Recognition of an acylphosphatase helix and strand by a nanobody

A helix lying beside a β-strand poses a mixed chemical problem. The strand offers backbone groups that need hydrogen-bond partners, while the neighbouring surface interleaves nonpolar side chains with charged ones. A binder has to satisfy both within a single fold. Here the target is an acylphosphatase from Lachnospiraceae and the binder is a nanobody, numbered sequentially along its chain rather than by an antibody scheme. All structures and binding outcomes are predictions, with no measured affinities behind them.

Target sequence: MQRRQLIFSGRVQGVGFRFTAGNIASDLGLTGWVKNNLDGTVTMEVQGDSLKIYQLIKELKNDGYIEIEHIESCSKDIVDNESKFRTIY

Starting nanobody: QVQLQESGGGLVQPGGSLRLSCAASGDVSKIDLIGWYRQSPGKQRELVATIFPDGVREHVYSVKGRFTISRENAKNAWYLQMNSLKPEDTGVYYCHAILSDLRQSWGQGTQVTVSS

The predicted pose of the binder on its target:
């Protein structure tokens, strides 16, 4: 069980990133949130099994419209009682 | 099965550089992700950097701009170039692989010590 903040760079806005991430995260049992940033990047906080977090990133990279060029990450403290993955607008 | 062997650790002064190497053997065609982790005394093992098969890199914030992960396909080898080293970078550095079937492999680790 871990929580990570990920900042995605590339062609990541206007391509269904947040919707796709939400669907994959829910299917994998991951919790957290995803948000578009003003500078064109996408920030995600995601919590769950480390291999499931890897699978989320892999599936996002396999999407036909999303093009991830770089990921910046850091560890975050576990958020107790988080049960959903949500989009922040 | 994939075996990983790290090398290149050592003692270095603050501001110095080291290059770590990770050599893979066995079923290397099944490697899906390579990453470097580090474990400082009294702390849990933490991610430092990863490289995906398509060349996309992930770096943790604390090493951004100082560390660079790379791959040499001809040698089945991965590198972590560590520049501007700080005492807080001290620890055992481990190479980590995730295989296409989601099995994991870890190297034995290489010690990096940054001290004046």
């Amino acid at each position: 069980m871990q929580r990570r903040q990920l900042i995605f760079s590339g062609r990541v806005q206007g391509v269904g990133f947040r919707f796709t991430a939400g669907n994959i995260a829910s299917d994998l049992g991951l919790t957290g949130w995803v948000k578009n940033n003003l500078d064109g990047t996408v920030t995600m906080e995601v919590q769950g099994d480390s291999l499931k977090i890897y699978q989320l990133i892999k599936e996002l990279k396999n999407d036909g419209y999303i093009e991830i060029e770089h990921i910046e990450s850091c560890s975050k403290d576990i958020v107790d009682n988080e049960s959903k993955f949500r989009t922040i607008y | 099965q994939v075996q990983l062997q790290e090398s290149g650790g050592g003692l270095v002064q603050p501001g110095g550089s080291l290059r770590l190497s990770c050599a893979a053997s066995g079923d290397v065609s099944k490697i899906d992700l390579i990453g470097w982790y580090r474990q400082s005394p009294g702390k849990q093992r933490e991610l430092v950097a990863t490289i995906f098969p398509d060349g996309v890199r992930e770096h943790v914030y604390s090493v951004k701009g100082r560390f660079t992960i790379s791959r040499e396909n001809a040698k089945n080898a991965w590198y972590l170039q560590m520049n501007s080293l700080k005492p807080e970078d001290t620890g055992v550095y481990y190479c980590h692989a995730i295989l296409s079937d989601l099995r994991q492999s870890w190297g034995q680790g290489t010690q990096v010590t940054v001290s004046s």

In the starting model, the nanobody's CDR1 and CDR3 meet the target helix bearing L51, Y54, Q55, I57, K58 and K61. CDR2 touches this helix too, and runs with the adjoining framework along target strand residues E69 to S73. Each variant is compared with the template, meaning the best design up to that point.

The first variant is L33F in CDR1, where leucine rests against target Y54. Here the substitution lowers predicted binding. Phenylalanine keeps Y54 and reaches target K58, but the binder's L102 loses touch with Y54. The ring may disturb neighbours that share this tyrosine.

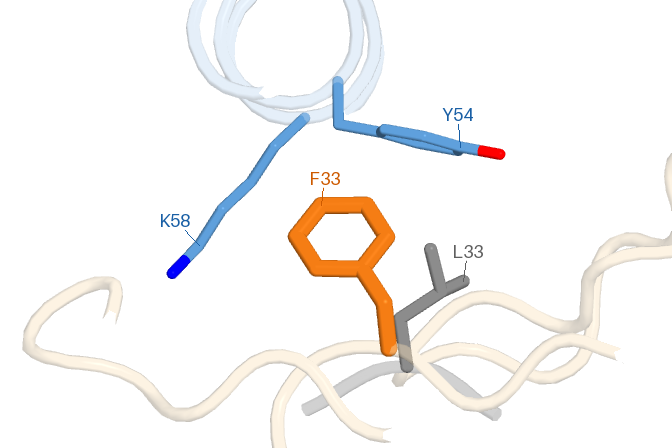
L33F beside target Y54 and K58, with the old side chain gray, the new one orange and target residues blue. The close-ups each come from a single predicted structure, whose polar contacts are dashed; some don't hold up in repeat predictions, and the text doesn't count them.

E58L replaces a CDR2 glutamate that forms a salt bridge with target R4, lies against I71 and S73, and hydrogen-bonds to S73. With E58L, the binder is predicted to hold the target more firmly. Leucine gives up the polar bonds but keeps contact with I71 and S73, and the binder's V60 now meets S73. Nonpolar contact plausibly repays more here than a salt bridge, whose partners must shed water. E58L becomes the template.

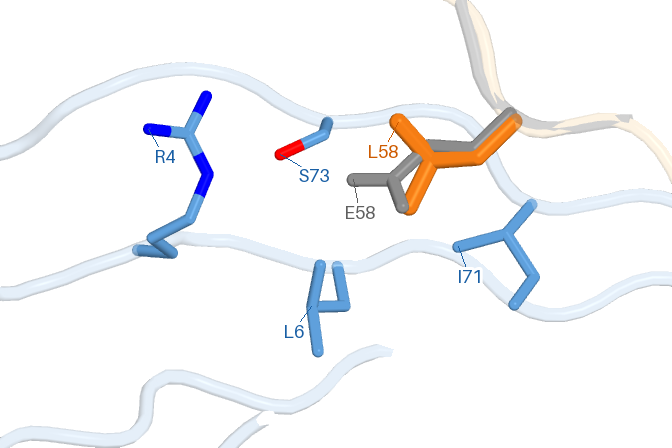
E58L with target R4, L6, I71 and S73.

R57W alters a CDR2 residue that hydrogen-bonds to target I71, backbone to backbone. The variant's predicted affinity sinks far below the template's. The backbone bond survives, although the binder's F52 loses I71. The contacts do not readily explain so large an effect.

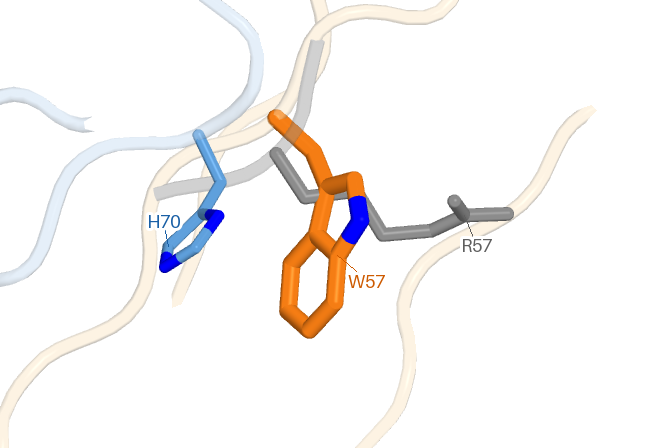
R57W near target H70.

L58N puts a polar amide in place of the leucine touching target I71 and S73. The computed verdict is detrimental. Asparagine retains I71 and hydrogen-bonds to S73, while the binder's F52 parts from I71. As with glutamate, a polar bond appears to be a poor exchange for leucine's hydrocarbon surface.

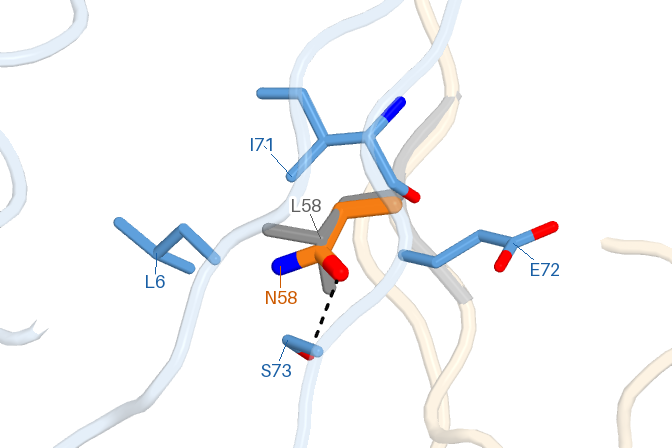
L58N with target L6, I71, E72 and S73.

L58I exchanges the same leucine for its isomer. The predicted advantage goes to the template. Isoleucine touches target I71 but not S73, and the binder's F52 and I98 lose target I71 and L51, respectively. Branching closer to the backbone seems to fit less well, so hydrophobicity alone is insufficient.

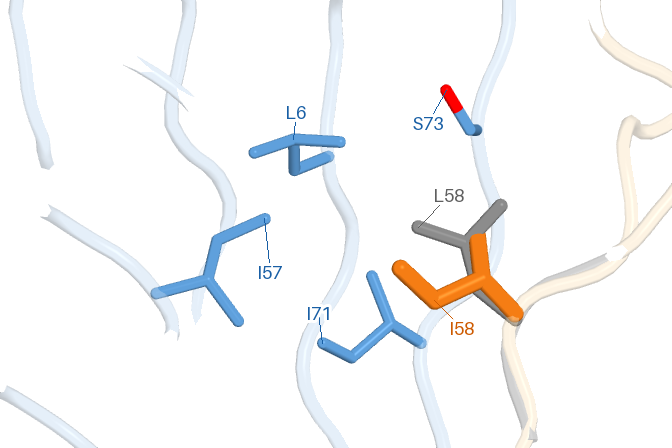
L58I with target L6, I57, I71 and S73.

H59K changes a CDR2 histidine that hydrogen-bonds to target H70 and pairs through its backbone with I71 and S73. This variant is expected to bind worse. Lysine preserves the pairing but merely lies against H70. The binder's V56 gains target E69, and its Y61 loses E72. A flexible, charged chain may suit this position less than a ring.

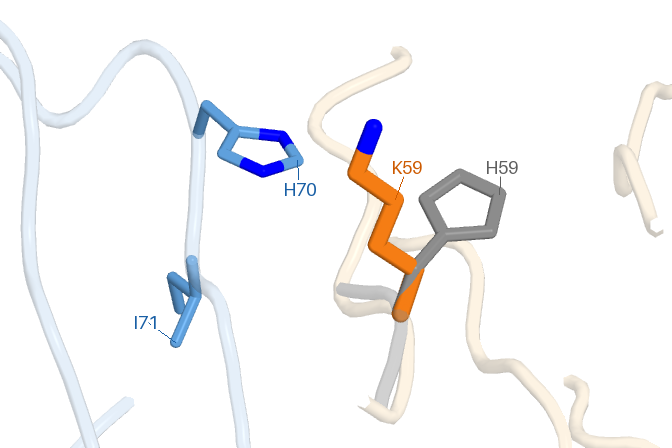
H59K beside target H70 and I71.

L58G removes the side chain that contacts target I71 and S73. Here predicted binding falls sharply. Glycine only grazes target H70 and I71, and the binder's K64 no longer nestles against E72. The likely costs are unfilled space and a looser backbone.

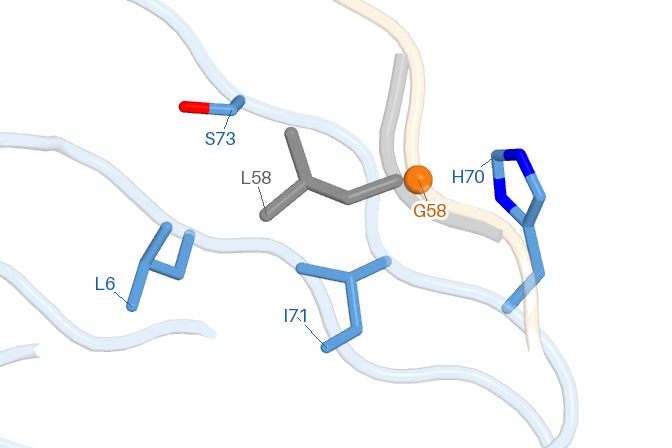
L58G with target L6, H70, I71 and S73.

Q104L alters a CDR3 glutamine that, in this template, just brushes target L51. With Q104L, the modelled grip is weaker. Leucine makes equally slight contact, so the added hydrophobicity finds little to bury; why it does harm is unclear.

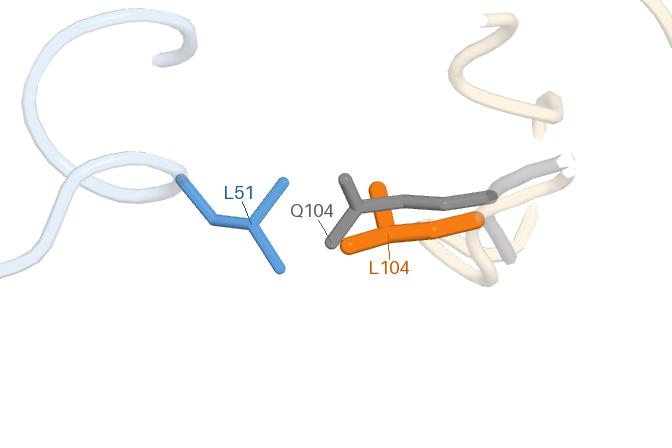
Q104L near target L51.

V56I lengthens a CDR2 valine resting on target I68. Computed affinity drops below the template's. Isoleucine touches E69 as well as I68, but the extra contact brings no benefit, perhaps because room is limited.

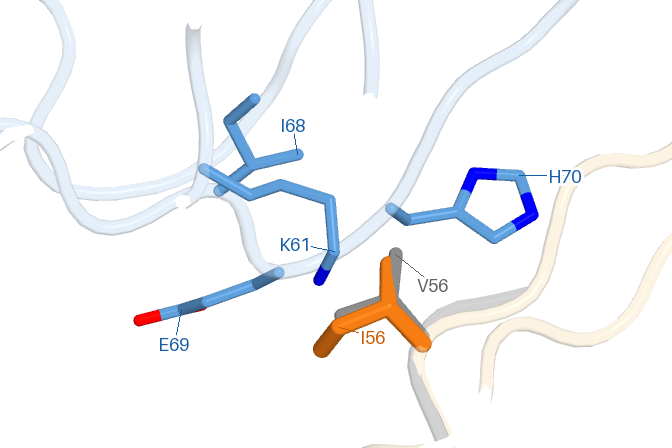
V56I with target K61, I68, E69 and H70.

H59Y replaces the histidine bonded to target H70 with a larger ring. The change is predicted to be inconsequential. Backbone pairing with target I71 and S73 persists, and the H70 bond disappears. The binder's V56 gains I71, while its Y61 hydrogen-bonds to target Q5 and touches I7. The H70 bond thus seems dispensable, with the ring or the new contacts possibly compensating. The template keeps histidine.

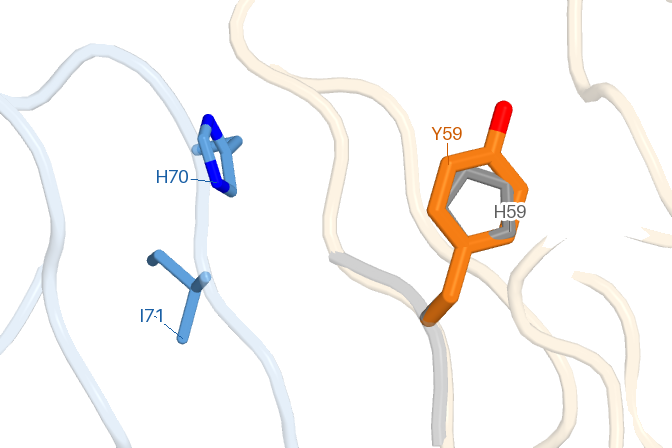
H59Y beside target H70 and I71.

L33F is now tested in the E58L background, again replacing the leucine against target Y54. The predicted comparison favors the template. Phenylalanine touches target Y54 and K58. The binder's Y37 and T50 gain hydrogen bonds to Y54 and its L47 meets target R4, but its D32 loses the bond to Y54 and its F52 loses contact with that ring. In both backgrounds, the extra bulk appears to unsettle the tyrosine's partners.

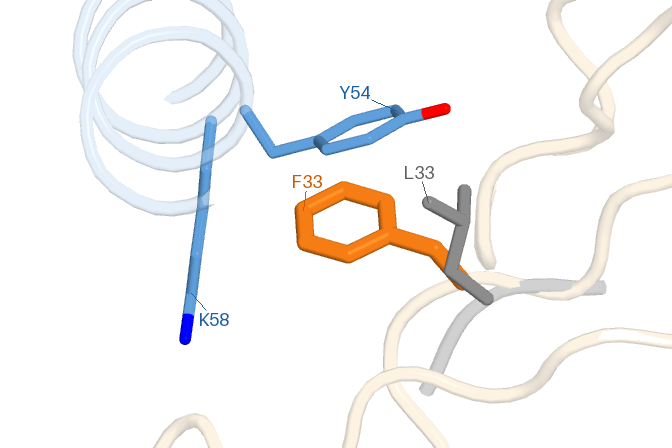
L33F in the E58L background, with target Y54 and K58.

V56W puts an indole in place of the valine on target I68. This variant is predicted to bind far worse. The model cannot place it reliably on the target, so no new contacts can be assigned. Together with V56I, the result suggests little tolerance for added volume.

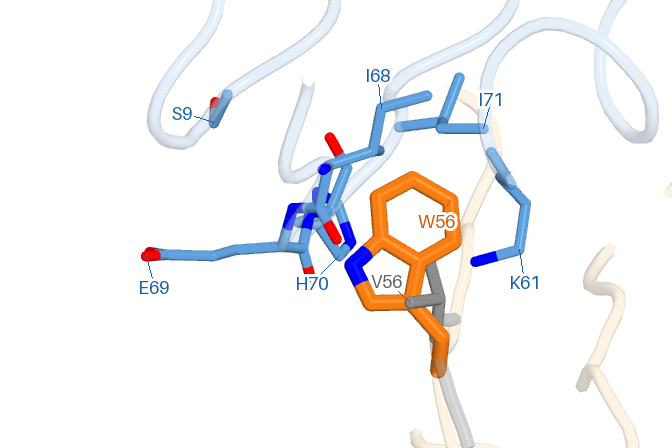
V56W laid onto the earlier design's pose, with target S9, K61, I68, E69, H70 and I71.

L58Y introduces an aromatic ring where leucine meets target I71 and S73. Here expected binding drops steeply, and no trustworthy bound arrangement emerges. Tyrosine may be too large and rigid for a space that leucine fits.

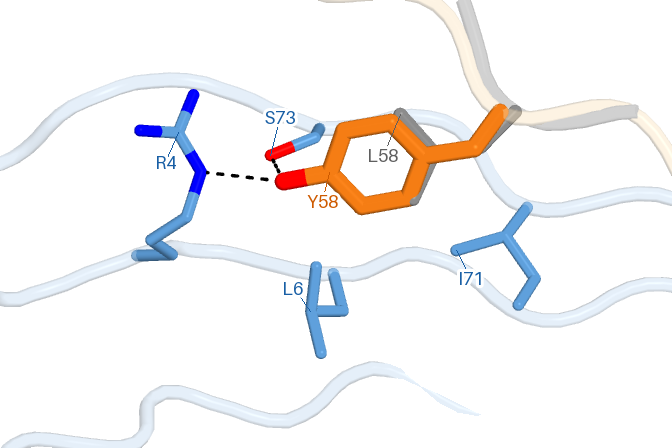
L58Y with target R4, L6, I71 and S73.

F52M replaces a CDR2 phenylalanine that spans target Y54, I57, K61 and I71. With F52M, the binder holds far less firmly in the prediction. Methionine keeps the other contacts but loses Y54, suggesting that a flexible nonpolar chain cannot stand in for a flat ring.

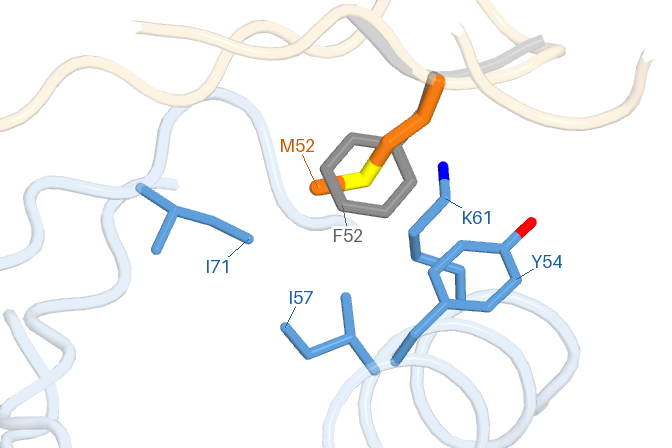
F52M with target Y54, I57, K61 and I71.

F52N exchanges that same phenylalanine for a small amide. Predicted affinity falls far below the template's. Asparagine touches only target K61, and is probably too short and polar to cover the hydrophobic patch.

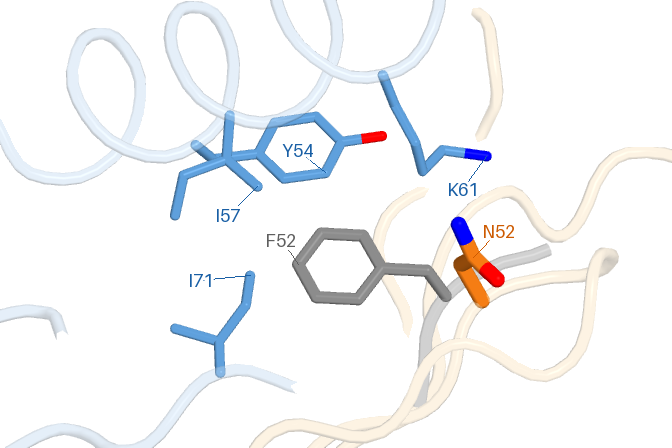
F52N with target Y54, I57, K61 and I71.

F52W enlarges the ring lying among target Y54, I57, K61 and I71. The computed effect is beneficial. Tryptophan relinquishes I71 but keeps the helix contacts and adds K58, while the binder's D32 settles against Y54. The broad indole probably covers the helix better, and its electron-rich face suits nearby lysines. F52W joins E58L in the template.

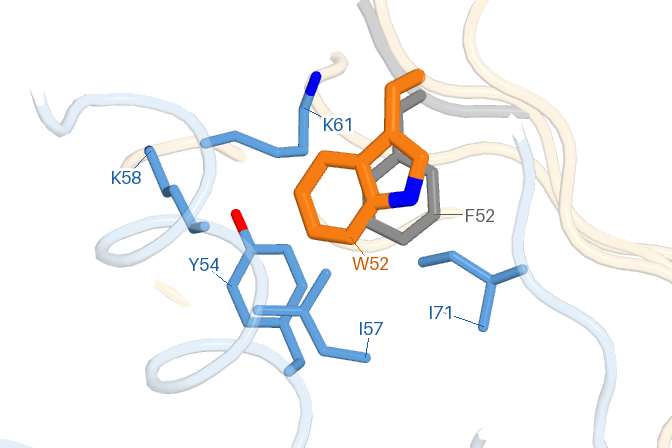
F52W with target Y54, I57, K58, K61 and I71.

L102W changes a CDR3 leucine that touches target Y54 and Q55. The template has the predicted advantage. Tryptophan keeps Q55 but trades Y54 for L51, apparently a less useful contact.

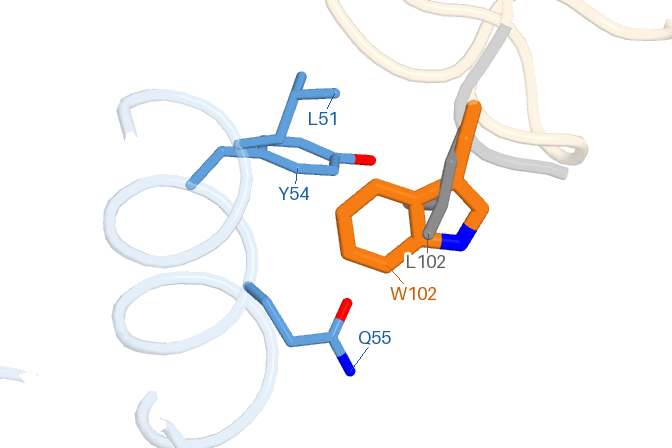
L102W with target L51, Y54 and Q55.

The best design overall is F52W/E58L. It is predicted to bind far better than the starting nanobody, and its interface is modelled with confidence.

Final nanobody: QVQLQESGGGLVQPGGSLRLSCAASGDVSKIDLIGWYRQSPGKQRELVATIWPDGVRLHVYSVKGRFTISRENAKNAWYLQMNSLKPEDTGVYYCHAILSDLRQSWGQGTQVTVSS

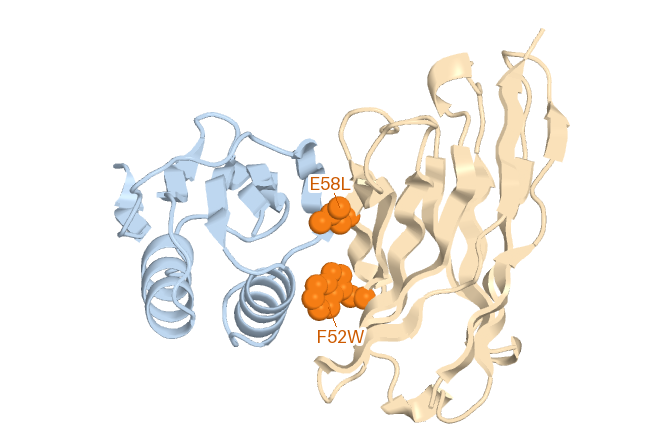
The final complex, with the target pale blue, the binder pale orange and the side chains that differ from the start as orange spheres.

On the target helix, the predictions favor a broad aromatic at binder position 52, best of all tryptophan, covering Y54, I57, K58 and K61. They also favor keeping target Y54 enclosed, with leucines at binder positions 33 and 102 in preference to larger rings. The binder's I98 adds contact with target L51 and Y54, and its D32, D54 and K64 form salt bridges with target K58, K61 and E72, respectively, though none of these binder residues is tested by substitution.

Along the target strand, the predictions favor backbone pairing from binder residues 57, 59 and 61 to I71 and S73, with leucine at binder position 58 against the same residues. Valine is preferred at binder position 56, arginine over tryptophan at 57, and histidine or tyrosine over lysine at 59. The changes to avoid are added bulk at 56, nonaromatic residues at 52, leucine at the peripheral position 104, and anything at 58 that is polar, β-branched, aromatic or lacking a side chain. In these models, hydrophobic surface helps only where its shape matches the target's.